Researcher: The target is a Rieske domain-containing protein from a Verrucomicrobiales bacterium, possibly just one domain of it.

Target sequence: MKKALLTSLLALMITSCANDSQPDRWRFSDPLEVRAFRMNWEDKVSFDRILNPDGSLNATRIPEAGIILTGKQVAKLKAAVTGTHPKRPVVDCFWPHHAFVFYNGSEEIVGQINICFLCSNHSHSGEPSGLAGSWDFDELAELVTNIGLPIQNSNWK

Starting minibinder: MDEYFEKMAEIIYEFIMEGKDSEGANKLAKDFQETYFAAKTDEERKKAFEDFLKEYEKLKKSQ

Modelled complex:
């Protein structure tokens, strides 16, 4: 009778193989809440991000508390900002009018994404990590419209 | 609301989409943005856009 109870488990631990997990993977703490805002909607107001240096949310934001994304909307956001997307021309300007703010399970802000549809340009900091270098702006425009926010850019009707 | 900035961005985007000199176009966009947000009056913003259009016409003709 054999009874080898295996130790092959050790080999499995080595398989952690880092699997070179894909660098553009979406990674952040659970649970995560994402809120959408528009910003800079008044003329001549030109803040470059929704999160101020002191950690507060920019005063130009609308609505004040943001719009909480549904799970399907978060999945659309993830799809637009991760993976591989066709490269789109970028105009070298930045005047974002939309943003997404990421909250952890303690209601602390852990990251931000700022979107400039006028310039086809973006910025991001904090969580989530693993974002792509090229984003799908058609998908982002569809998402923003689905959330109920207007877009003021004729290229993205 | 401010149609000058939007028109600048549309003009430059379409120019780049045509496969033309994107580096030259983006220099104009960057120069415009710096002047536009530094302006204190609507007259200065209008002048920034007129200056942008002049430089854009030169760029177009050099293609």
């Amino acid at each position: 009778m054999k009874k080898a109870l295996l130790t092959s488990l050790l080999a499995l631990m080595i398989t952690s193989c880092a699997n070179d997990s894909q660098p553009d993977r979406w990674r952040f703490s659970d649970p995560l809440e994402v809120r959408a805002f528009r910003m800079n909607w008044e003329d001549k107001v030109s803040f470059d991000r929704i999160l101020n240096p002191d950690g507060s949310l920019n005063a130009t934001r609308i609505p004040e508390a943001g719009i909480i994304l549904t799970g399907k909307q978060v999945a659309k956001l993830k799809a637009a900002v991760t993976g591989t997307h066709p490269k789109r021309p970028v105009v070298d300007c930045f005047w974002p009018h939309h943003a997404f703010v990421f909250y952890n399970g303690s209601e602390e802000i852990v990251g931000q994404i700022n979107i400039c549809f006028l310039c086809s340009n973006h910025s991001h900091s904090g969580e989530p990590s693993g974002l792509a270098g090229s984003w799908d702006f058609d998908e982002l425009a569809e998402l923003v419209t689905n959330i109920g926010l207007p877009i003021q850019n004729s290229n993205w009707k | 609301m401010d149609e000058y900035f939007e028109k600048m961005a549309e003009i430059i985007y379409e120019f780049i989409m045509e496969g033309k000199d994107s580096e030259g176009a983006n220099k104009l966009a960057k120069d415009f943005q710096e002047t536009y947000f530094a302006a204190k009056t609507d007259e200065e913003r209008k002048k920034a856009f007129e200056d942008f259009l002049k430089e854009y016409e030169k760029l177009k003709k050099s293609q």

Modeller: All structures and outcomes here are computed, so statements about binding are predictions, not measurements.

Researcher: The first step makes M8F and E10D in the binder's first helix. M8 rests against the target's C93, and E10 hydrogen-bonds to its S154. What happens?

Modeller: The pair comes out far behind the starting design in the prediction, with no reliable placement on the target. A rigid ring may crowd C93, or the shorter aspartate may fall short of S154, but I cannot separate the two. The start remains the reference, the design to beat.

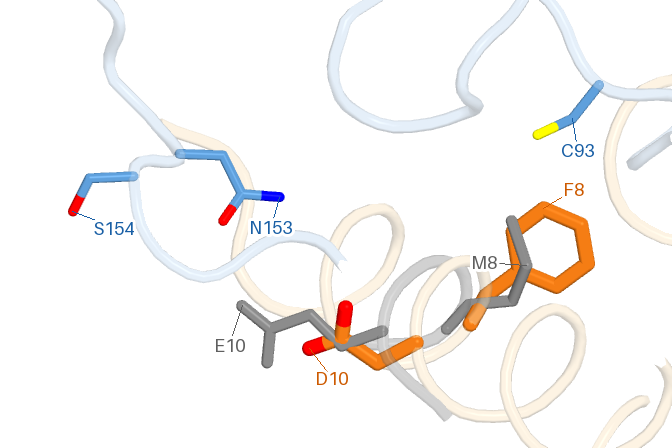
M8F and E10D near the target's C93, N153 and S154, with old side chains gray, new ones orange and target residues blue. Throughout, dashed lines are the polar contacts of just the one model drawn; the description keeps to bonds found in a majority of the models.

Researcher: What about A29H, in the second helix? The alanine only grazes the target's V91 and D92.

Modeller: That also lands far behind, and the modelled binding arrangement is uncertain. Light contact need not mean spare room: histidine may be too bulky here.

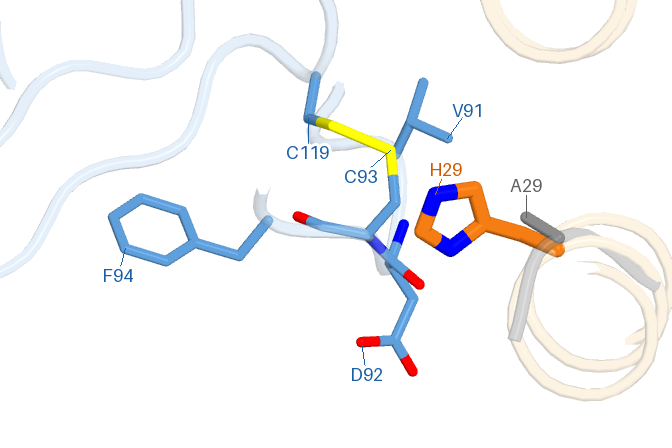
A29H laid onto the earlier design's pose, with target residues V91 through F94 and C119.

Researcher: Q33, on the same helix, lies against the target's C93 and hydrogen-bonds to the backbone of F94. How does Q33M fare?

Modeller: It comes out behind in the prediction. Methionine keeps the C93 contact but has no amide for the backbone bond, which probably explains the loss. The binder's K30 gains contact with the target's D92, while its M1 leaves D43.

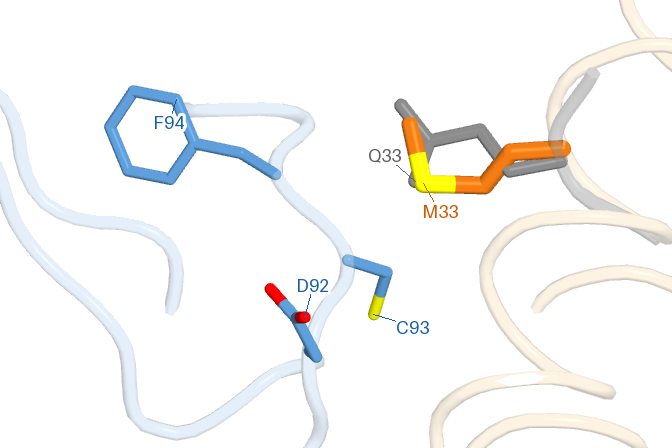
Q33M beside the target's D92, C93 and F94.

Researcher: Next is D2G, in the binder's opening loop, where the aspartate just brushes the target's D43.

Modeller: The prediction puts it far ahead, and it becomes the reference. The backbone of G2 hydrogen-bonds to D43, as does the binder's Y36, and K30 meets the target's D92. Removing a negative charge beside D43 and loosening the backbone plausibly lets this end settle, even though the binder's D42 now sits near that same acid.

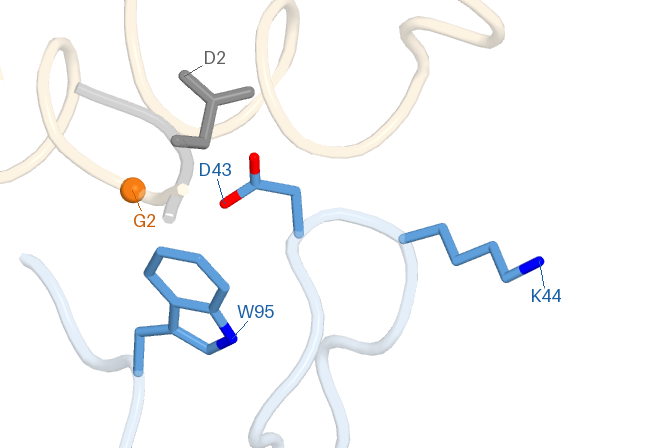
D2G with the target's D43, K44 and W95.

Researcher: With G2 carried forward, take M17F and F37W. M17, in the first helix, touches the target's P89, and F37, in the second, touches S46 and W95.

Modeller: Together they fall behind the reference. Both larger side chains keep their partners, but the binder's M1 and M8 lose their contacts, and Q33 moves its backbone bond from the target's F94 to D92. Added bulk at either site may shift the fit.

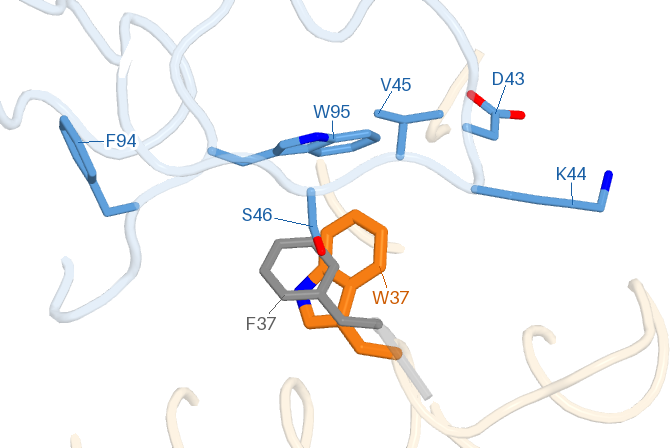
F37W with the target's D43 through S46, F94 and W95.

Researcher: And E3K with Y36Q? The binder's E3 has no lasting contact, while Y36 bonds to the target's D43 and leans on W95.

Modeller: This variant trails far behind in the prediction. Neither new residue holds on to the target, and R45, in the binder's third helix, loses D43. I suspect the missing tyrosine, whose ring and hydroxyl suit a tryptophan and an acid respectively, but E3K could contribute.

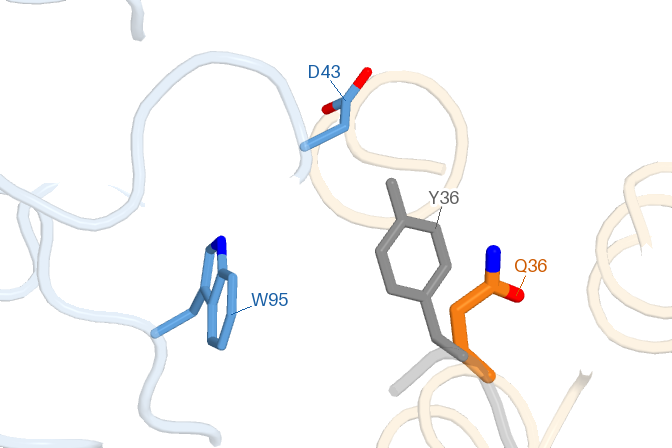
Y36Q near the target's D43 and W95.

Researcher: N26, in the second helix, touches the target's D92 and hydrogen-bonds to its backbone. What does N26M do?

Modeller: It comes out far behind. Methionine contacts V91 and D92 but cannot supply that bond. The binder's Y13 also loses V91, and Y36 its bond to D43. The exposed backbone of this target loop seems to need a polar partner more than extra hydrophobic surface.

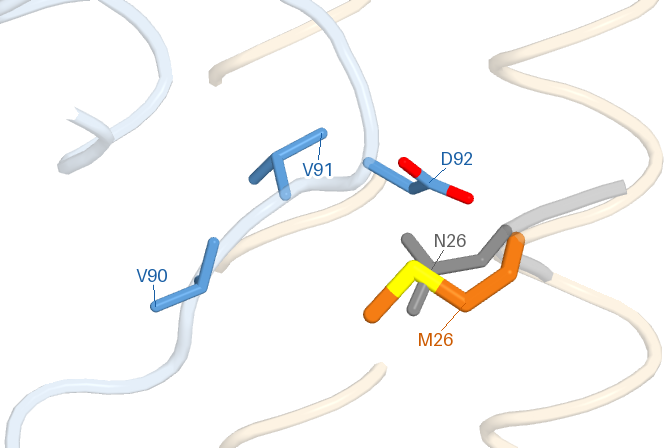
N26M against the target's V90, V91 and D92.

Researcher: Consider M1F with F37Y. The binder's M1 lies on the target's D43, and F37 on S46 and W95.

Modeller: The predicted result is far behind the reference. F1 hardly reaches D43, and Y37 trades the old packing for a hydrogen bond to the backbone of the target's F94. The binder's Y36 loses its bond to D43, and E6 its bond to the S154 backbone. The new bond apparently does not repay that rearrangement, whichever substitution drives it.

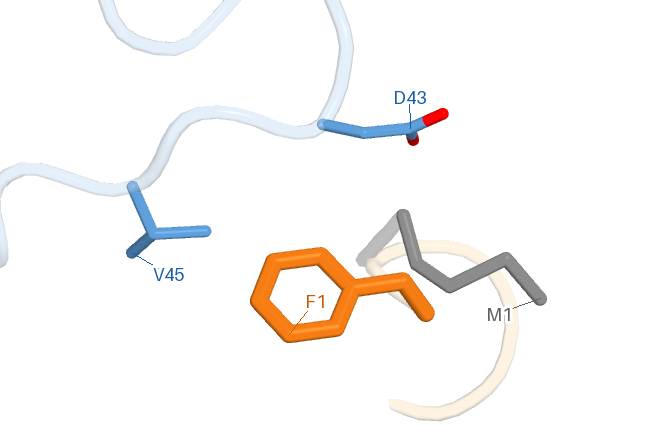
M1F with the target's D43 and V45, the old binder laid onto the new pose.

Researcher: How about F5Y and A9W in the first helix? F5 nestles among the target's C93, W95 and C119, and A9 lightly touches V91 and L118.

Modeller: They finish far behind, and the prediction gives no dependable complex. Tryptophan in an alanine's space could obstruct the helix, though the hydroxyl added at position 5 may matter too.

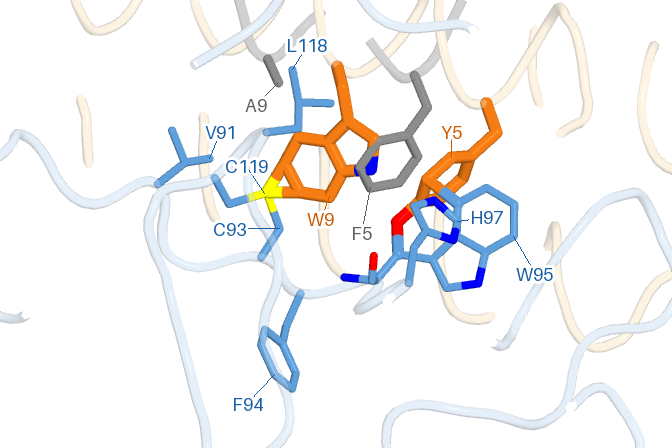
F5Y and A9W among target residues including V91, C93, W95, L118 and C119.

Researcher: Q33M comes up again, now with G2 present. The glutamine still touches the target's C93 and bonds to the F94 backbone.

Modeller: This time it is far behind in the prediction. M33 retains only C93, while the binder's E6 loses its bond to S154 and R45 loses D43. The missing amide is again the likely cause.

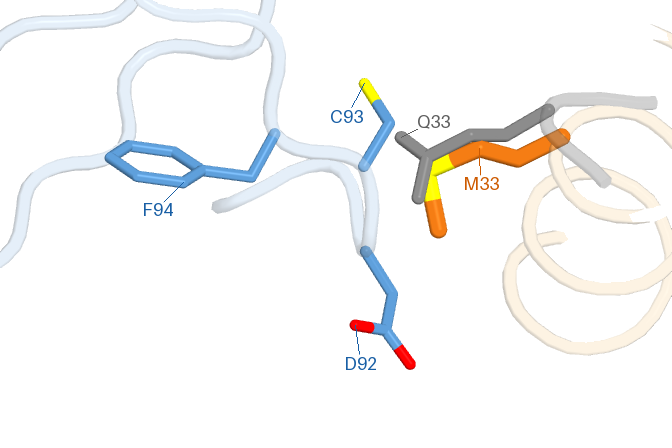
Q33M with the target's D92, C93 and F94.

Researcher: What if F5Y is paired with K30E? F5 has its C93, W95 and C119 contacts, and the binder's K30 rests on the target's D92.

Modeller: That combination comes out far behind. Y5 keeps its neighbours, adds L118 and bonds to the F94 backbone, but E30 puts a negative charge against D92. The binder's Y36 bond and R45 contact with D43 disappear. Repulsion is a reasonable suspect, although tyrosine is not cleared, since both variants carrying it lose.

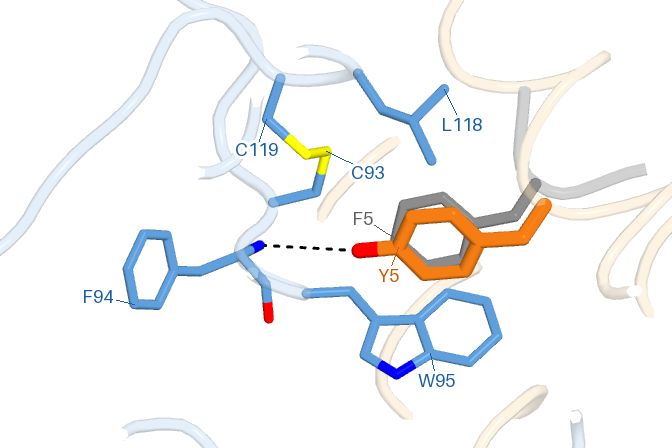
F5Y with the target's C93, F94, W95, L118 and C119.

Researcher: Does Q33I behave differently at the position that meets the target's C93 and F94 backbone?

Modeller: No, the prediction leaves it far behind. Isoleucine touches C93 without bonding to F94, and the binder's M8 loses C93 while E6 loses S154. Branched or flexible, a nonpolar side chain seems unable to replace the amide.

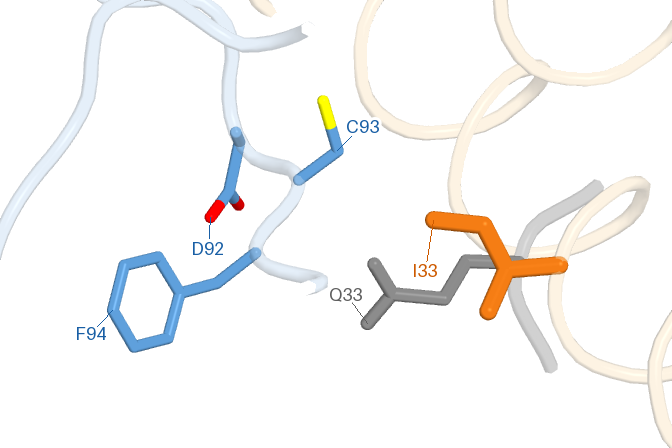
Q33I beside the target's D92, C93 and F94.

Researcher: Then M1N with L53M. M1 contacts the target's D43, and L53, in the third helix, has no regular partner on the target.

Modeller: They come out about level, so the reference stays. N1 bonds to D43 through its backbone, M53 remains off the interface, and the binder's E6 loses its bond to S154. The gain and loss may offset each other.

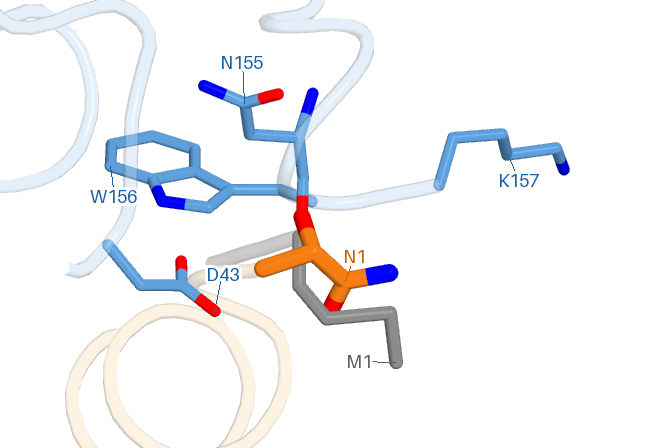
M1N with the target's D43, N155, W156 and K157.

Researcher: What of E10Q and K30R? The binder's E10 hydrogen-bonds to the target's S154, and K30 lies against D92.

Modeller: This pair comes out ahead in the prediction and becomes the reference. Q10 bonds to the target's N155 instead, and R30 adds a salt bridge to its contact with D92. Arginine's broad charged tip suits a carboxylate, and the gain fits the earlier loss with glutamate here. Still, either substitution could be responsible.

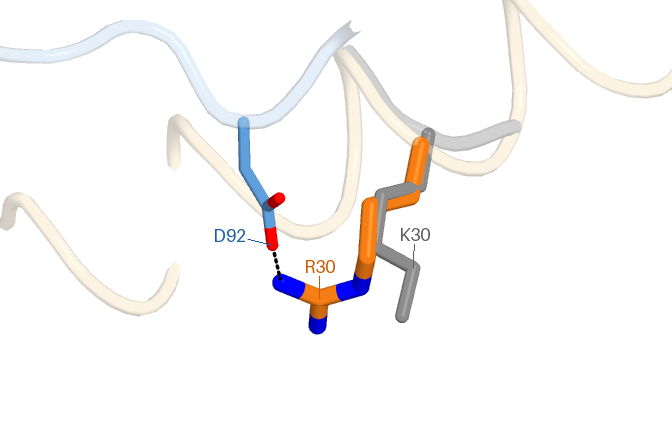
K30R next to the target's D92.

Researcher: On that background, take M1F with Q33I. M1 now spans the target's W41, E42 and D43, and Q33 still has C93 and its F94 backbone bond.

Modeller: The variant falls behind. F1 extends its contacts to the target's W95, H97 and Q152, and the binder's E6 bonds to the N155 backbone. However, I33 cannot bond to F94, and M8 loses C93. The wider contact at position 1 apparently fails to compensate.

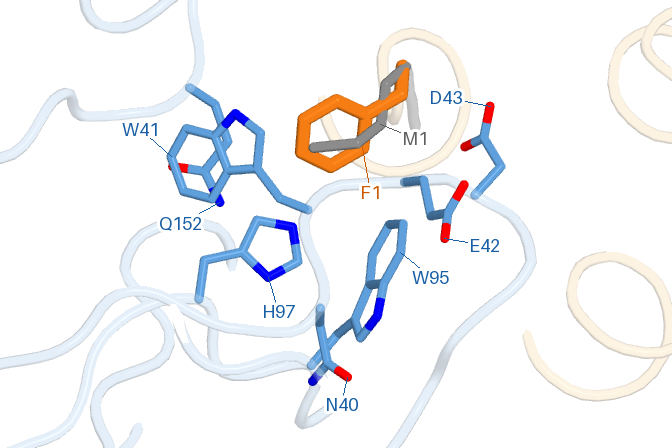
M1F among the target's N40 through D43, W95, H97 and Q152.

Researcher: And Q33M alone, replacing that same C93 and F94 partner, with Q10 and R30 in place?

Modeller: Far behind, according to the prediction. C93 contact survives and the binder's N26 gains V91, but the F94 bond goes, along with R45's contact with D43. The same loss on different backgrounds strengthens the case for that hydrogen bond.

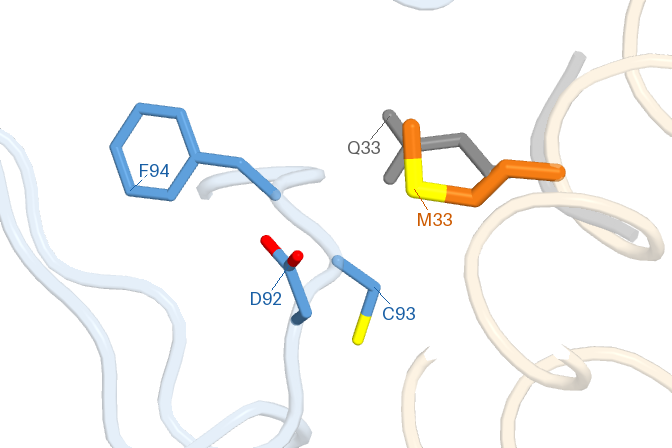
Q33M near the target's D92, C93 and F94.

Researcher: Now I16M and R45S. I16, in the first helix, touches the target's P89, and R45, in the third, touches D43.

Modeller: They come out ahead in the prediction, giving a new reference. M16 reaches both P89 and V91, and S45 hydrogen-bonds to the target's K44. The binder's Y36 and F37 also meet K44, and its D42 no longer sits near D43, though the G2 bond to D43 and the E6 bond to S154 are lost. Methionine may follow the hydrophobic loop better, and removing arginine may make room for the positive K44. The credit cannot be divided.

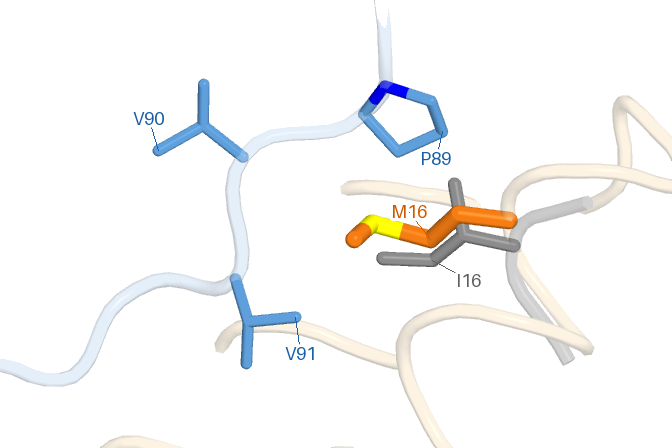
I16M with the target's P89, V90 and V91.

Researcher: What happens with F5Q and Y13N in the first helix? F5 contacts the target's C93, W95, L118 and C119, and Y13 covers P89 and V91.

Modeller: The pair drops far behind. Q5 keeps only W95, and N13 scarcely reaches its partners. The binder's A9 gains L118, but M1 loses D43 and Q33 loses its F94 bond. Smaller polar side chains probably leave both hydrophobic patches poorly covered.

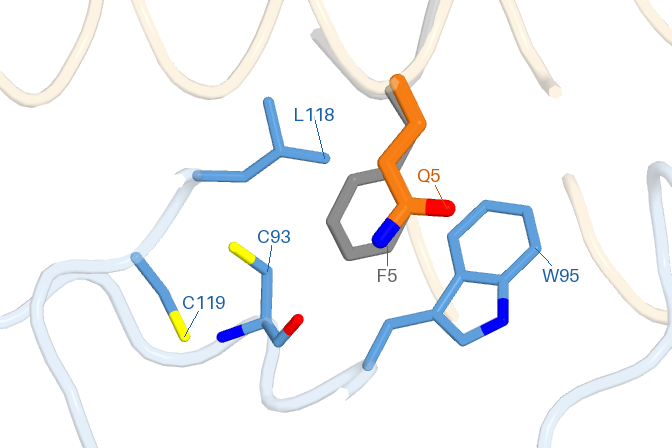
F5Q with the target's C93, W95, L118 and C119.

Researcher: Which design is best overall?

Modeller: The one carrying D2G, E10Q, I16M, K30R and R45S. It comes out far ahead of the start in the prediction, with a confidently modelled interface.

Its sequence is: MGEYFEKMAQIIYEFMMEGKDSEGANKLARDFQETYFAAKTDEESKKAFEDFLKEYEKLKKSQ

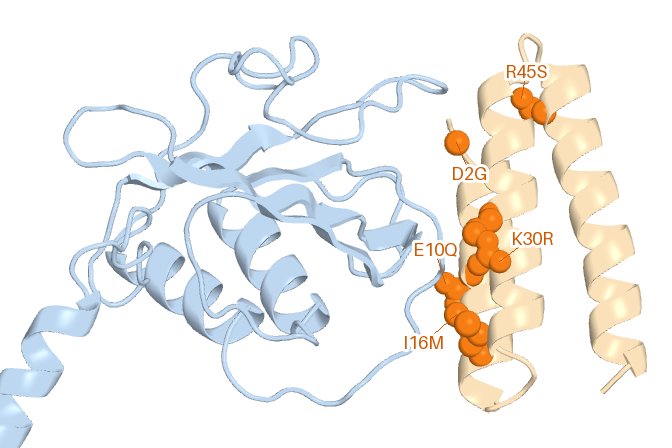
The whole final complex, with the target pale blue, the binder pale orange and side chains that differ from the start as orange spheres.

Researcher: So what does this target want from a binder?

Modeller: The predictions favor hydrophobic cover for the target's loop from P89 to W95, combined with polar partners for its backbone. On the binder, that means F5 against C93, W95, L118 and C119, M8 on C93, and I12, Y13, M16 and M17 along P89 and V91. Y36 and F37 supply rings beside W95. The clearest requirements are the amides of N26 and Q33, which bond to the backbone at V90, D92 and F94.

Around that core, the predictions favor glycine at binder position 2, near the target's D43. With less certainty, because they arrive in pairs, they favor arginine at 30 for D92, glutamine at 10 for N155 and a small polar serine at 45 for K44.

They argue against nonpolar replacements at 26 or 33 and a bulky residue at 29. The paired steps also caution against an acid facing D92, larger rings at 8, 9, 17 or 37, and giving up the aromatic side chains at 5, 13 and 36.